Review of a minibinder against a FAS1 domain-containing protein

The binder covered a surface of the FAS1 domain-containing protein where helices meet a glycine- and proline-rich loop and neighboring strands. The patch combined hydrophobic side chains with threonine hydroxyls and exposed backbone. All structures described here were computed, and whether an edit raised or lowered binding was a prediction that no measurement confirmed.

Target sequence: MSTPVPEQMDIVETAVADGRFTTLVAAIQAADLATTLSGPGPFTVFAPTDDAFNKLPEGTVETLLQDPEGQLSQILLYHVVPGKLMASDVVQQTSLTTVQGEPLTITVQNQTVMVDGAMVIITDIETKNGVIHVIDSVMIPPA

Starting binder, 82 residues: SEARRRRIVRRYADAAARLFGPGSLKGRIARRLIIAEYERLKDDPDYRRRFLAWLRGEFRRAGVDRARAERFLARLDRFLRQ

The predicted pose of the binder on its target:
Amino acid sequence: MSTPVPEQMDIVETAVADGRFTTLVAAIQAADLATTLSGPGPFTVFAPTDDAFNKLPEGTVETLLQDPEGQLSQILLYHVVPGKLMASDVVQQTSLTTVQGEPLTITVQNQTVMVDGAMVIITDIETKNGVIHVIDSVMIPPA
Amino acid sequence: SEARRRRIVRRYADAAARLFGPGSLKGRIARRLIIAEYERLKDDPDYRRRFLAWLRGEFRRAGVDRARAERFLARLDRFLRQ
Repeated sequence: MSTPVPEQMDIVETAVADGRFTTLVAAIQAADLATTLSGPGPFTVFAPTDDAFNKLPEGTVETLLQDPEGQLSQILLYHVVPGKLMASDVVQQTSLTTVQGEPLTITVQNQTVMVDGAMVIITDIETKNGVIHVIDSVMIPPA
Repeated sequence: SEARRRRIVRRYADAAARLFGPGSLKGRIARRLIIAEYERLKDDPDYRRRFLAWLRGEFRRAGVDRARAERFLARLDRFLRQ
């Protein structure tokens, strides 16, 4: 009998452990979504790095965190797609319906996957309850 | 028929969202998952059990009336087992 393998982490645990997503984790916690996104899912999360958040105008993150149930929530849910979509699944689509409601537009440029204009820099980080794709900018849902 | 079952699934998904309350983020997530994962909820008893337990926990953490949450979960479970 092989020894038990430690259980894989979920999406939220993975983002915490990575260390590049401290703003994203703070946003999830402020919106009270940590237990929700730790469920069986599955979820596909397009995760902006802290560097991605730093591209936003000065003060934007602070303003969003002051109203976590408003615009922050809309932005967060725009990064979440129901289902487990590996990069190979993502590139088969021209759009993906987000939990927020507005679709993400998918394009591929020079073998680089673009999601709503954000560059996917790391794909296919598999988790217990889904998959993370790392993006280089924050996606903002249309009005 | 399959079209009819899909319409029923959407009604259950909408009902879950209404229990969480208008504008609820948890409600939006639950609604989307019920719709997207319907076939697995129907065909995989272990996934169904974990999903319903998670949803019960989310209703409790959101302050949804326990009796209403339990009646909804029982009806959803019966539908999924058909």

On the binder's second helix, Leu25 and Ile29 lay against target Leu77 and its surroundings, Leu33 met target Phe43, and Ala36 met target Pro82. On its third helix, Tyr47, Phe51 and Trp54 gathered around target Pro40, while Glu58 and Arg61 hydrogen-bonded to target Thr35. This design served as the initial running best.

The first design carried Arg40Leu and was predicted to bind far more strongly than the start. On the second helix, the arginine had only grazed target Pro42, whereas leucine settled against it. A nonpolar side chain plausibly suited the proline ring better, though contacts also shifted at binder Leu25 and Lys26. This design became the running best.

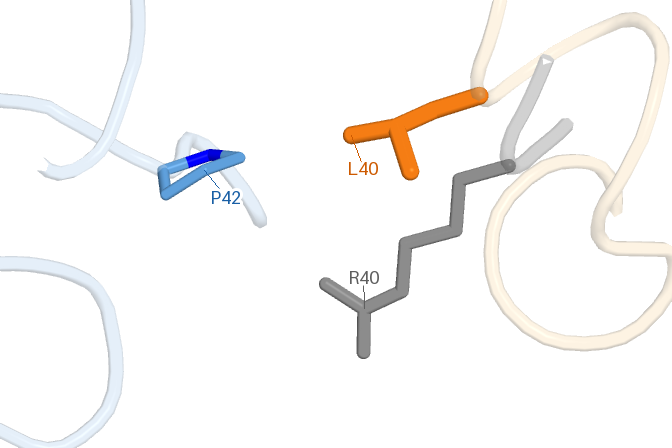
Arg40Leu beside target Pro42, with the old side chain in gray, the new one in orange and target residues in blue. These views use one predicted model apiece and draw its polar contacts as dashes; the text goes by what most predictions agree on, which may be fewer bonds.

With Arg32Gln, Arg50Val and Glu58Tyr, predicted binding came out far weaker than for the running best. Binder Arg32 had hydrogen-bonded to the backbone of target Val99 and Gln100, Arg50 had rested on target Pro40, and Glu58 had bonded to target Thr35. The variant could not be placed reliably, so its contacts were unknown and no single edit could be blamed.

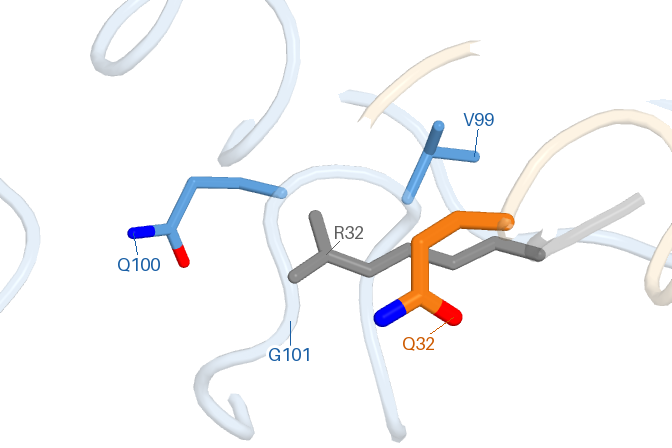
Arg32Gln, overlaid on the earlier pose, near target Val99, Gln100 and Gly101.

Arg50Val alone likely made a looser binder than the running best, according to the prediction. Valine on the third helix still touched target Pro40, and binder Trp54 and Glu58 gained contacts with target Thr36, so the contacts did not explain the decline. Arg50 stayed.

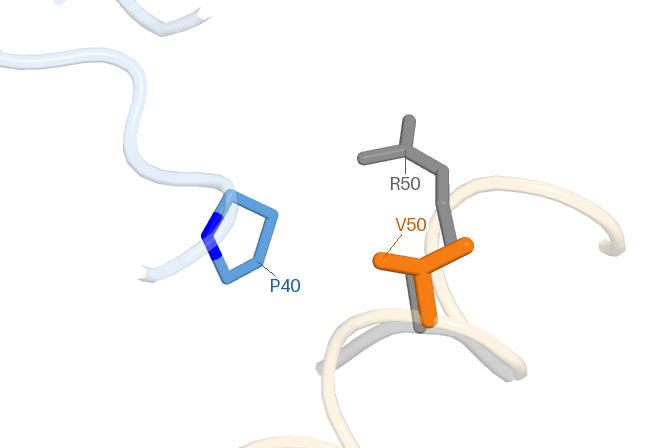
Arg50Val beside target Pro40.

Computed binding strength for the Arg61Lys variant seemed far lower than for the running best. Arginine had leaned on target Thr35, while lysine hydrogen-bonded to it and formed a salt bridge with target Asp32. These apparent gains left the result unexplained, and the edit was dropped.

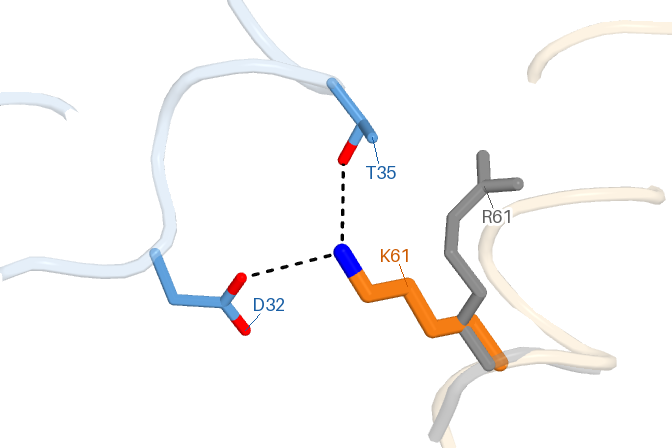
Arg61Lys with target Asp32 and Thr35.

Set against the running best, Leu25Pro was predicted to be better. Leucine had touched target Ser73, and proline kept that contact while also reaching target Leu33. Binder Arg28 gained contacts with target Leu77 and the Gln100 backbone, although binder Leu40 left target Pro42. Proline often fits near the start of a helix and may have helped seat this one. The edit was carried forward.

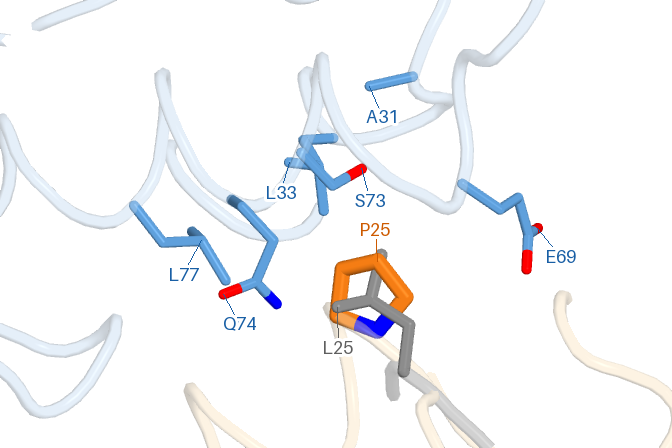
Leu25Pro among target Ala31, Leu33, Glu69, Ser73, Gln74 and Leu77.

What Leu33Phe, Glu37Asp and Glu58Arg produced was far weaker predicted binding. The original residues had met target Gly41 and Phe43, Pro42, and Thr35 and Thr36, respectively. No dependable pose emerged for the variant. Added bulk, a shortened acid or a reversed charge could each have contributed, and none of the edits was kept.

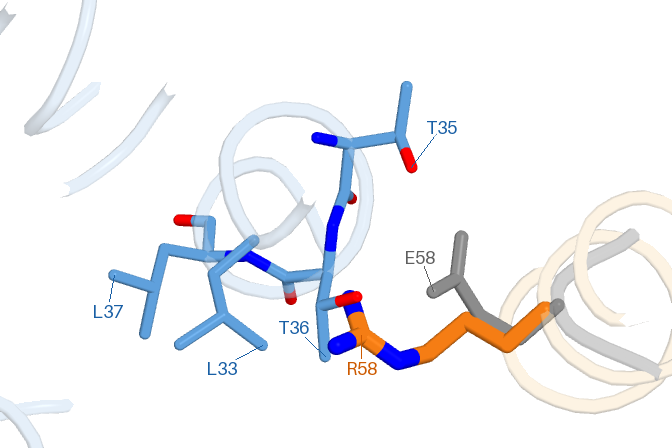
Glu58Arg, overlaid on the earlier pose, near target Leu33, Thr35, Thr36 and Leu37.

The design combining Pro25Leu, Glu37Phe and Arg71Ala was predicted to bind more strongly than the running best. Binder Glu37 had touched only target Pro42, whereas phenylalanine spread across Gly41, Pro42, Pro82 and Gly83, a surface offering an acid no charged partner. The restored Leu25 kept target Ser73 but gave up target Leu33, and position 71, on the fourth helix, made no lasting contact before or after. The largest visible change was at position 37, but no design isolated it. All three edits entered the running best.

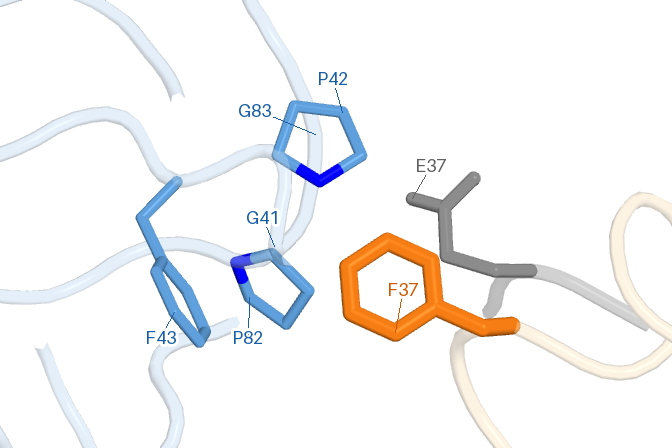
Glu37Phe with target Gly41, Pro42, Phe43, Pro82 and Gly83.

With Leu25Lys, Phe51Trp and Arg61Gln, modelled binding came out far weaker than for the running best. The new lysine formed a salt bridge with target Asp32, while neighboring binder Lys26 lost its hydrogen bonds to target Asp32 and Thr35. Tryptophan still met target Pro40, but glutamine lost the arginine's contact with target Thr35. Disturbance around that threonine may have mattered, although the edits could not be separated. They were discarded.

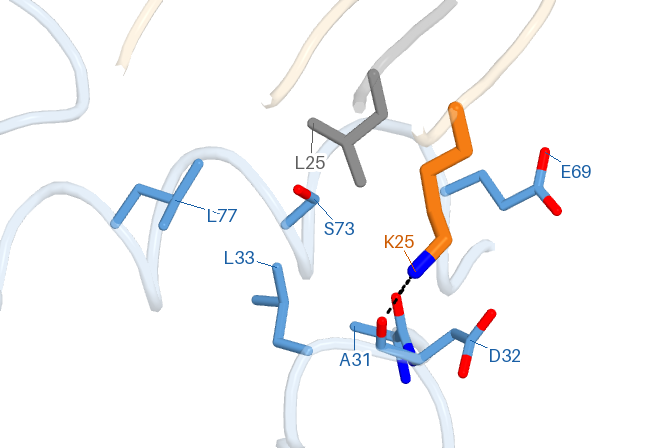
Leu25Lys near target Ala31, Asp32, Glu69 and Ser73.

Lys26Arg likely left the binder neither tighter nor looser in the prediction. Arginine preserved the salt bridge to target Asp32 but lost the lysine's hydrogen bonds to that residue's backbone and to target Thr35. Those bonds seemed dispensable, and the running best kept Lys26.

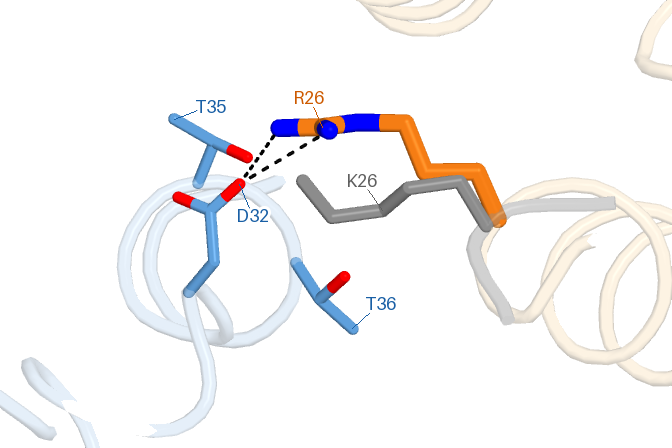
Lys26Arg with target Asp32, Thr35 and Thr36.

For Ala36Ser, Arg50Glu and Phe51Ile together, predicted binding strength was far lower than for the running best. Serine still touched target Pro82, and both glutamate and isoleucine met target Pro40, while binder Lys26 and Arg32 lost hydrogen bonds. Greater polarity at 36, charge reversal at 50 or loss of the aromatic ring at 51 might each have been costly. The design was set aside.

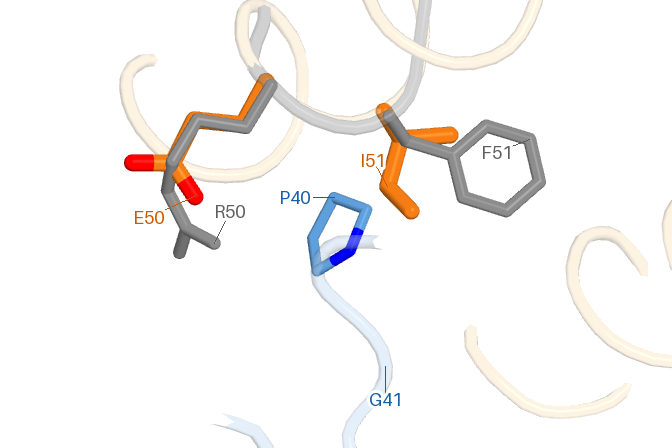
Phe51Ile and Arg50Glu beside target Pro40 and Gly41.

Compared with the running best, Leu33Trp was predicted to be far worse. The binder's leucine had rested on target Phe43. Tryptophan also reached target Pro82 and Val99 and bonded to the Gly41 backbone, but binder Ala36 lost target Pro82, and binder Lys26 and Arg32 lost their bonds to the target backbone. The large ring probably displaced its own helix, and Leu33 was retained.

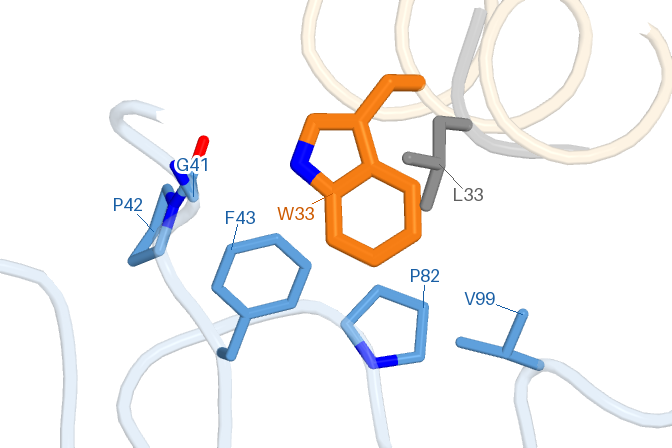
Leu33Trp among target Gly41, Pro42, Phe43, Pro82 and Val99.

What Arg50Lys produced was essentially unaltered predicted binding. Both side chains only brushed target Pro40. Given the earlier decline with valine, this suggested that length, positive charge or helix preference mattered more here than direct contact. The running best was unchanged.

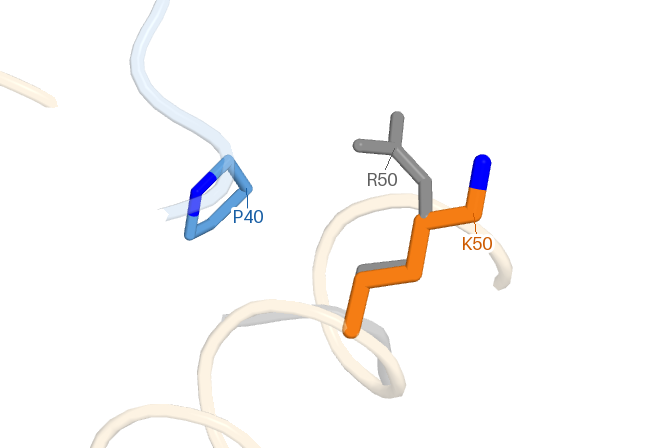
Arg50Lys beside target Pro40.

The Lys26Gln variant was expected to bind about as strongly as the running best. Glutamine held no steady contact, giving up the lysine's links to target Asp32 and Thr35. Binder Arg61 picked up a salt bridge and a hydrogen bond to those same residues, which may have compensated. The edit was not adopted.

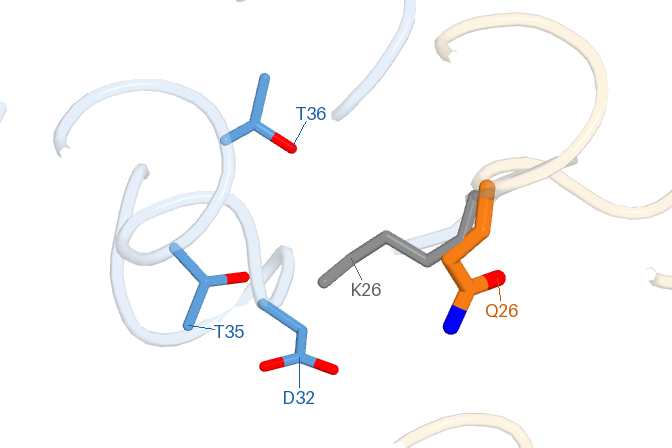
Lys26Gln near target Asp32, Thr35 and Thr36.

With Lys26His, Ile29Asn and Arg61Thr, computed binding came out far weaker than for the running best, and the variant had no trustworthy placement. The edits put a polar residue where isoleucine had met target Thr36, Leu77 and Val99, and replaced both basic residues near target Asp32 and Thr35. Either change was a plausible cause, and the design was dropped.

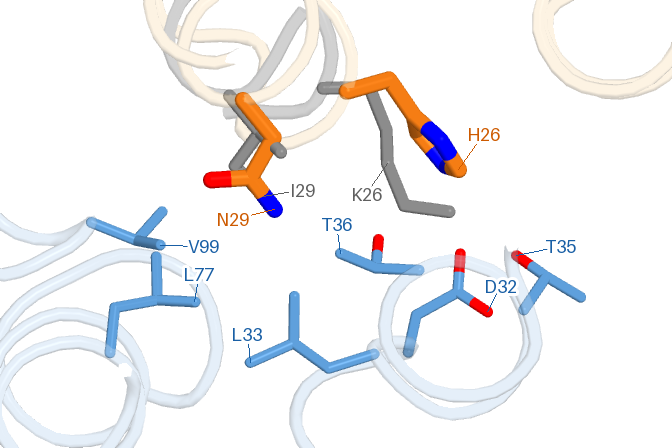
Ile29Asn and Lys26His, overlaid on the earlier pose, near target Asp32, Thr35, Thr36, Leu77 and Val99.

Ile29Trp, Ala36Leu and Phe37Val made what was predicted to be a far looser binder than the running best. The binder took a different pose, with tryptophan at target Leu56 and Val138, leucine at target Gln71, Ile75 and Ile140, and valine without a stable partner. Larger side chains at 29 and 36 may no longer have fitted the original site, though neither was tested alone. None of the edits was kept.

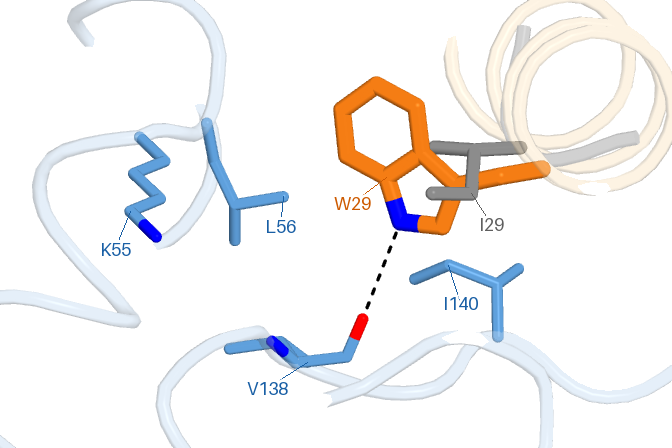
Ile29Trp, with the old binder overlaid on the new pose, near target Lys55, Leu56, Val138 and Ile140.

Predicted binding strength for the Phe37Gln variant seemed level with the running best. Glutamine traded the ring's broad contact for hydrogen bonds to the backbone of target Gly41 and Pro42, and binder Leu40 regained target Pro42. This site apparently accepted either an aromatic face or a neutral hydrogen-bonding group. Phe37 stayed.

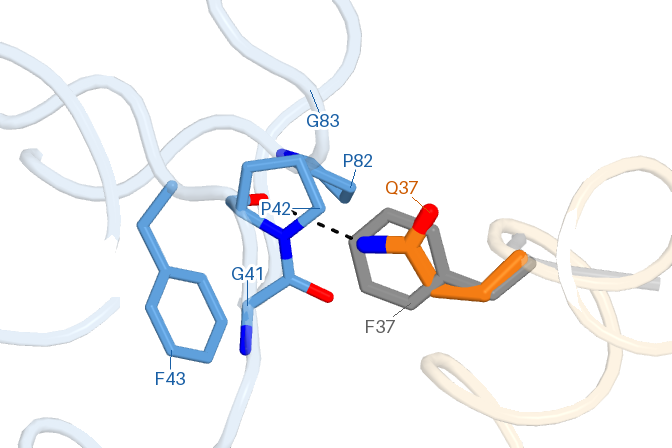
Phe37Gln with target Gly41, Pro42, Phe43, Pro82 and Gly83.

Against the running best, the combination of Ala36Met, Tyr47Arg and Arg61Val was computed to be far worse. Methionine kept target Pro82 and added Thr97. Arginine touched target Pro42 but lacked the tyrosine's bond to the Gly41 backbone, valine lost target Thr35, and binder Phe51 came away from target Pro40. The third helix's hold may have suffered, but no one edit could be singled out, and all were discarded.

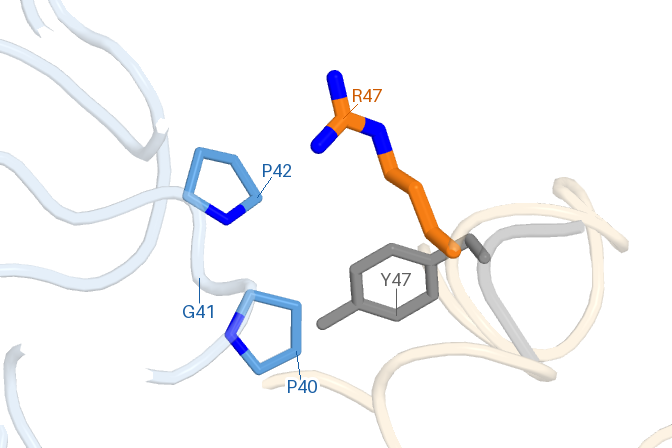
Tyr47Arg beside target Pro40, Gly41 and Pro42.

What Ile29Arg produced was far weaker predicted binding. Isoleucine had sat among target Thr36, Leu77 and Val99. Arginine kept only Leu77 of these, touched target Leu33, and hydrogen-bonded to target Ser73 and the backbone of Ala31 and Asp32, while binder Leu25 and Lys26 lost contacts there. The new bonds apparently could not repay the cost of bringing a charge into a largely hydrophobic spot. Ile29 was retained.

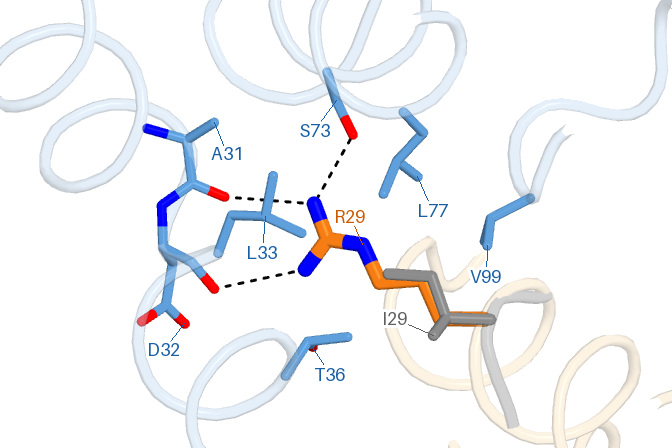
Ile29Arg among target Ala31, Asp32, Leu33, Thr36, Ser73, Leu77 and Val99.

The design with Phe37Tyr, Tyr47Phe and Glu58Asp was predicted to bind less strongly than the running best. Tyrosine at 37 added hydrogen bonds to the backbone of target Gly41 and Pro42, while phenylalanine at 47 still touched Gly41 but no longer bonded to it. The shorter aspartate scarcely reached target Thr35, to which glutamate had bonded. The losses may have outweighed the gain, and the edits were not kept.

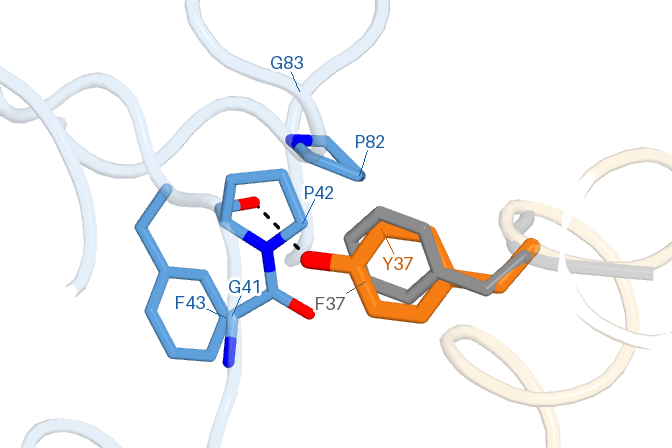
Phe37Tyr with target Gly41, Pro42, Phe43, Pro82 and Gly83.

The best design overall was the seventh, which differed from the start by Arg40Leu, Glu37Phe and Arg71Ala, position 25 having returned to leucine. It was predicted to bind far better than the start, and its interface was modelled with confidence.

Final binder: SEARRRRIVRRYADAAARLFGPGSLKGRIARRLIIAFYELLKDDPDYRRRFLAWLRGEFRRAGVDRARAEAFLARLDRFLRQ

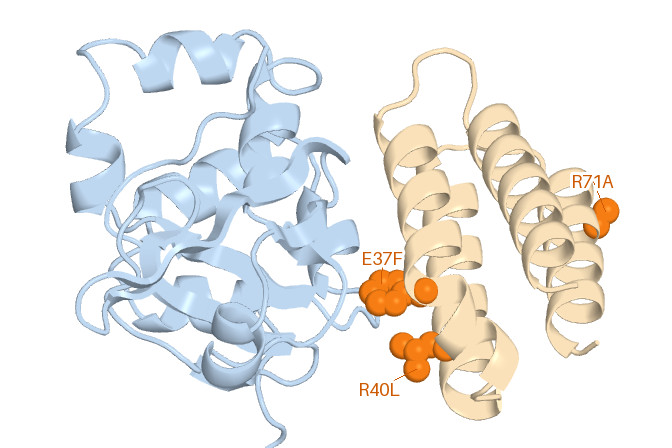
The whole final complex, with the target in pale blue, the binder in pale orange and side chains that differ from the start as orange spheres.

The predictions favored a second helix with medium-sized hydrophobic side chains at its center: binder Ile29 against target Thr36, Leu77 and Val99, and binder Leu33 against target Phe43. Near target Pro42, they favored leucine over arginine at binder position 40, although that contact did not persist in the final model, and accepted phenylalanine or glutamine equally at 37. Binder position 26 tolerated lysine, arginine or glutamine, and proline at 25 helped in the one setting where it was introduced.

On the third helix, the favored designs kept Tyr47, Phe51 and Trp54 along the target's Gly39 to Gly41 loop, with Glu58 and Arg61 at target Thr35. Single edits supported arginine over lysine at 61, and arginine or lysine over valine at 50. The case for binder Ala36, Tyr47, Phe51 and Glu58 rested on combined edits, and Trp54 was never varied. The predictions argued against arginine at 29, against tryptophan's bulk at 33, and against trusting an added salt bridge or hydrogen bond, since several designs gained one and still fell far behind.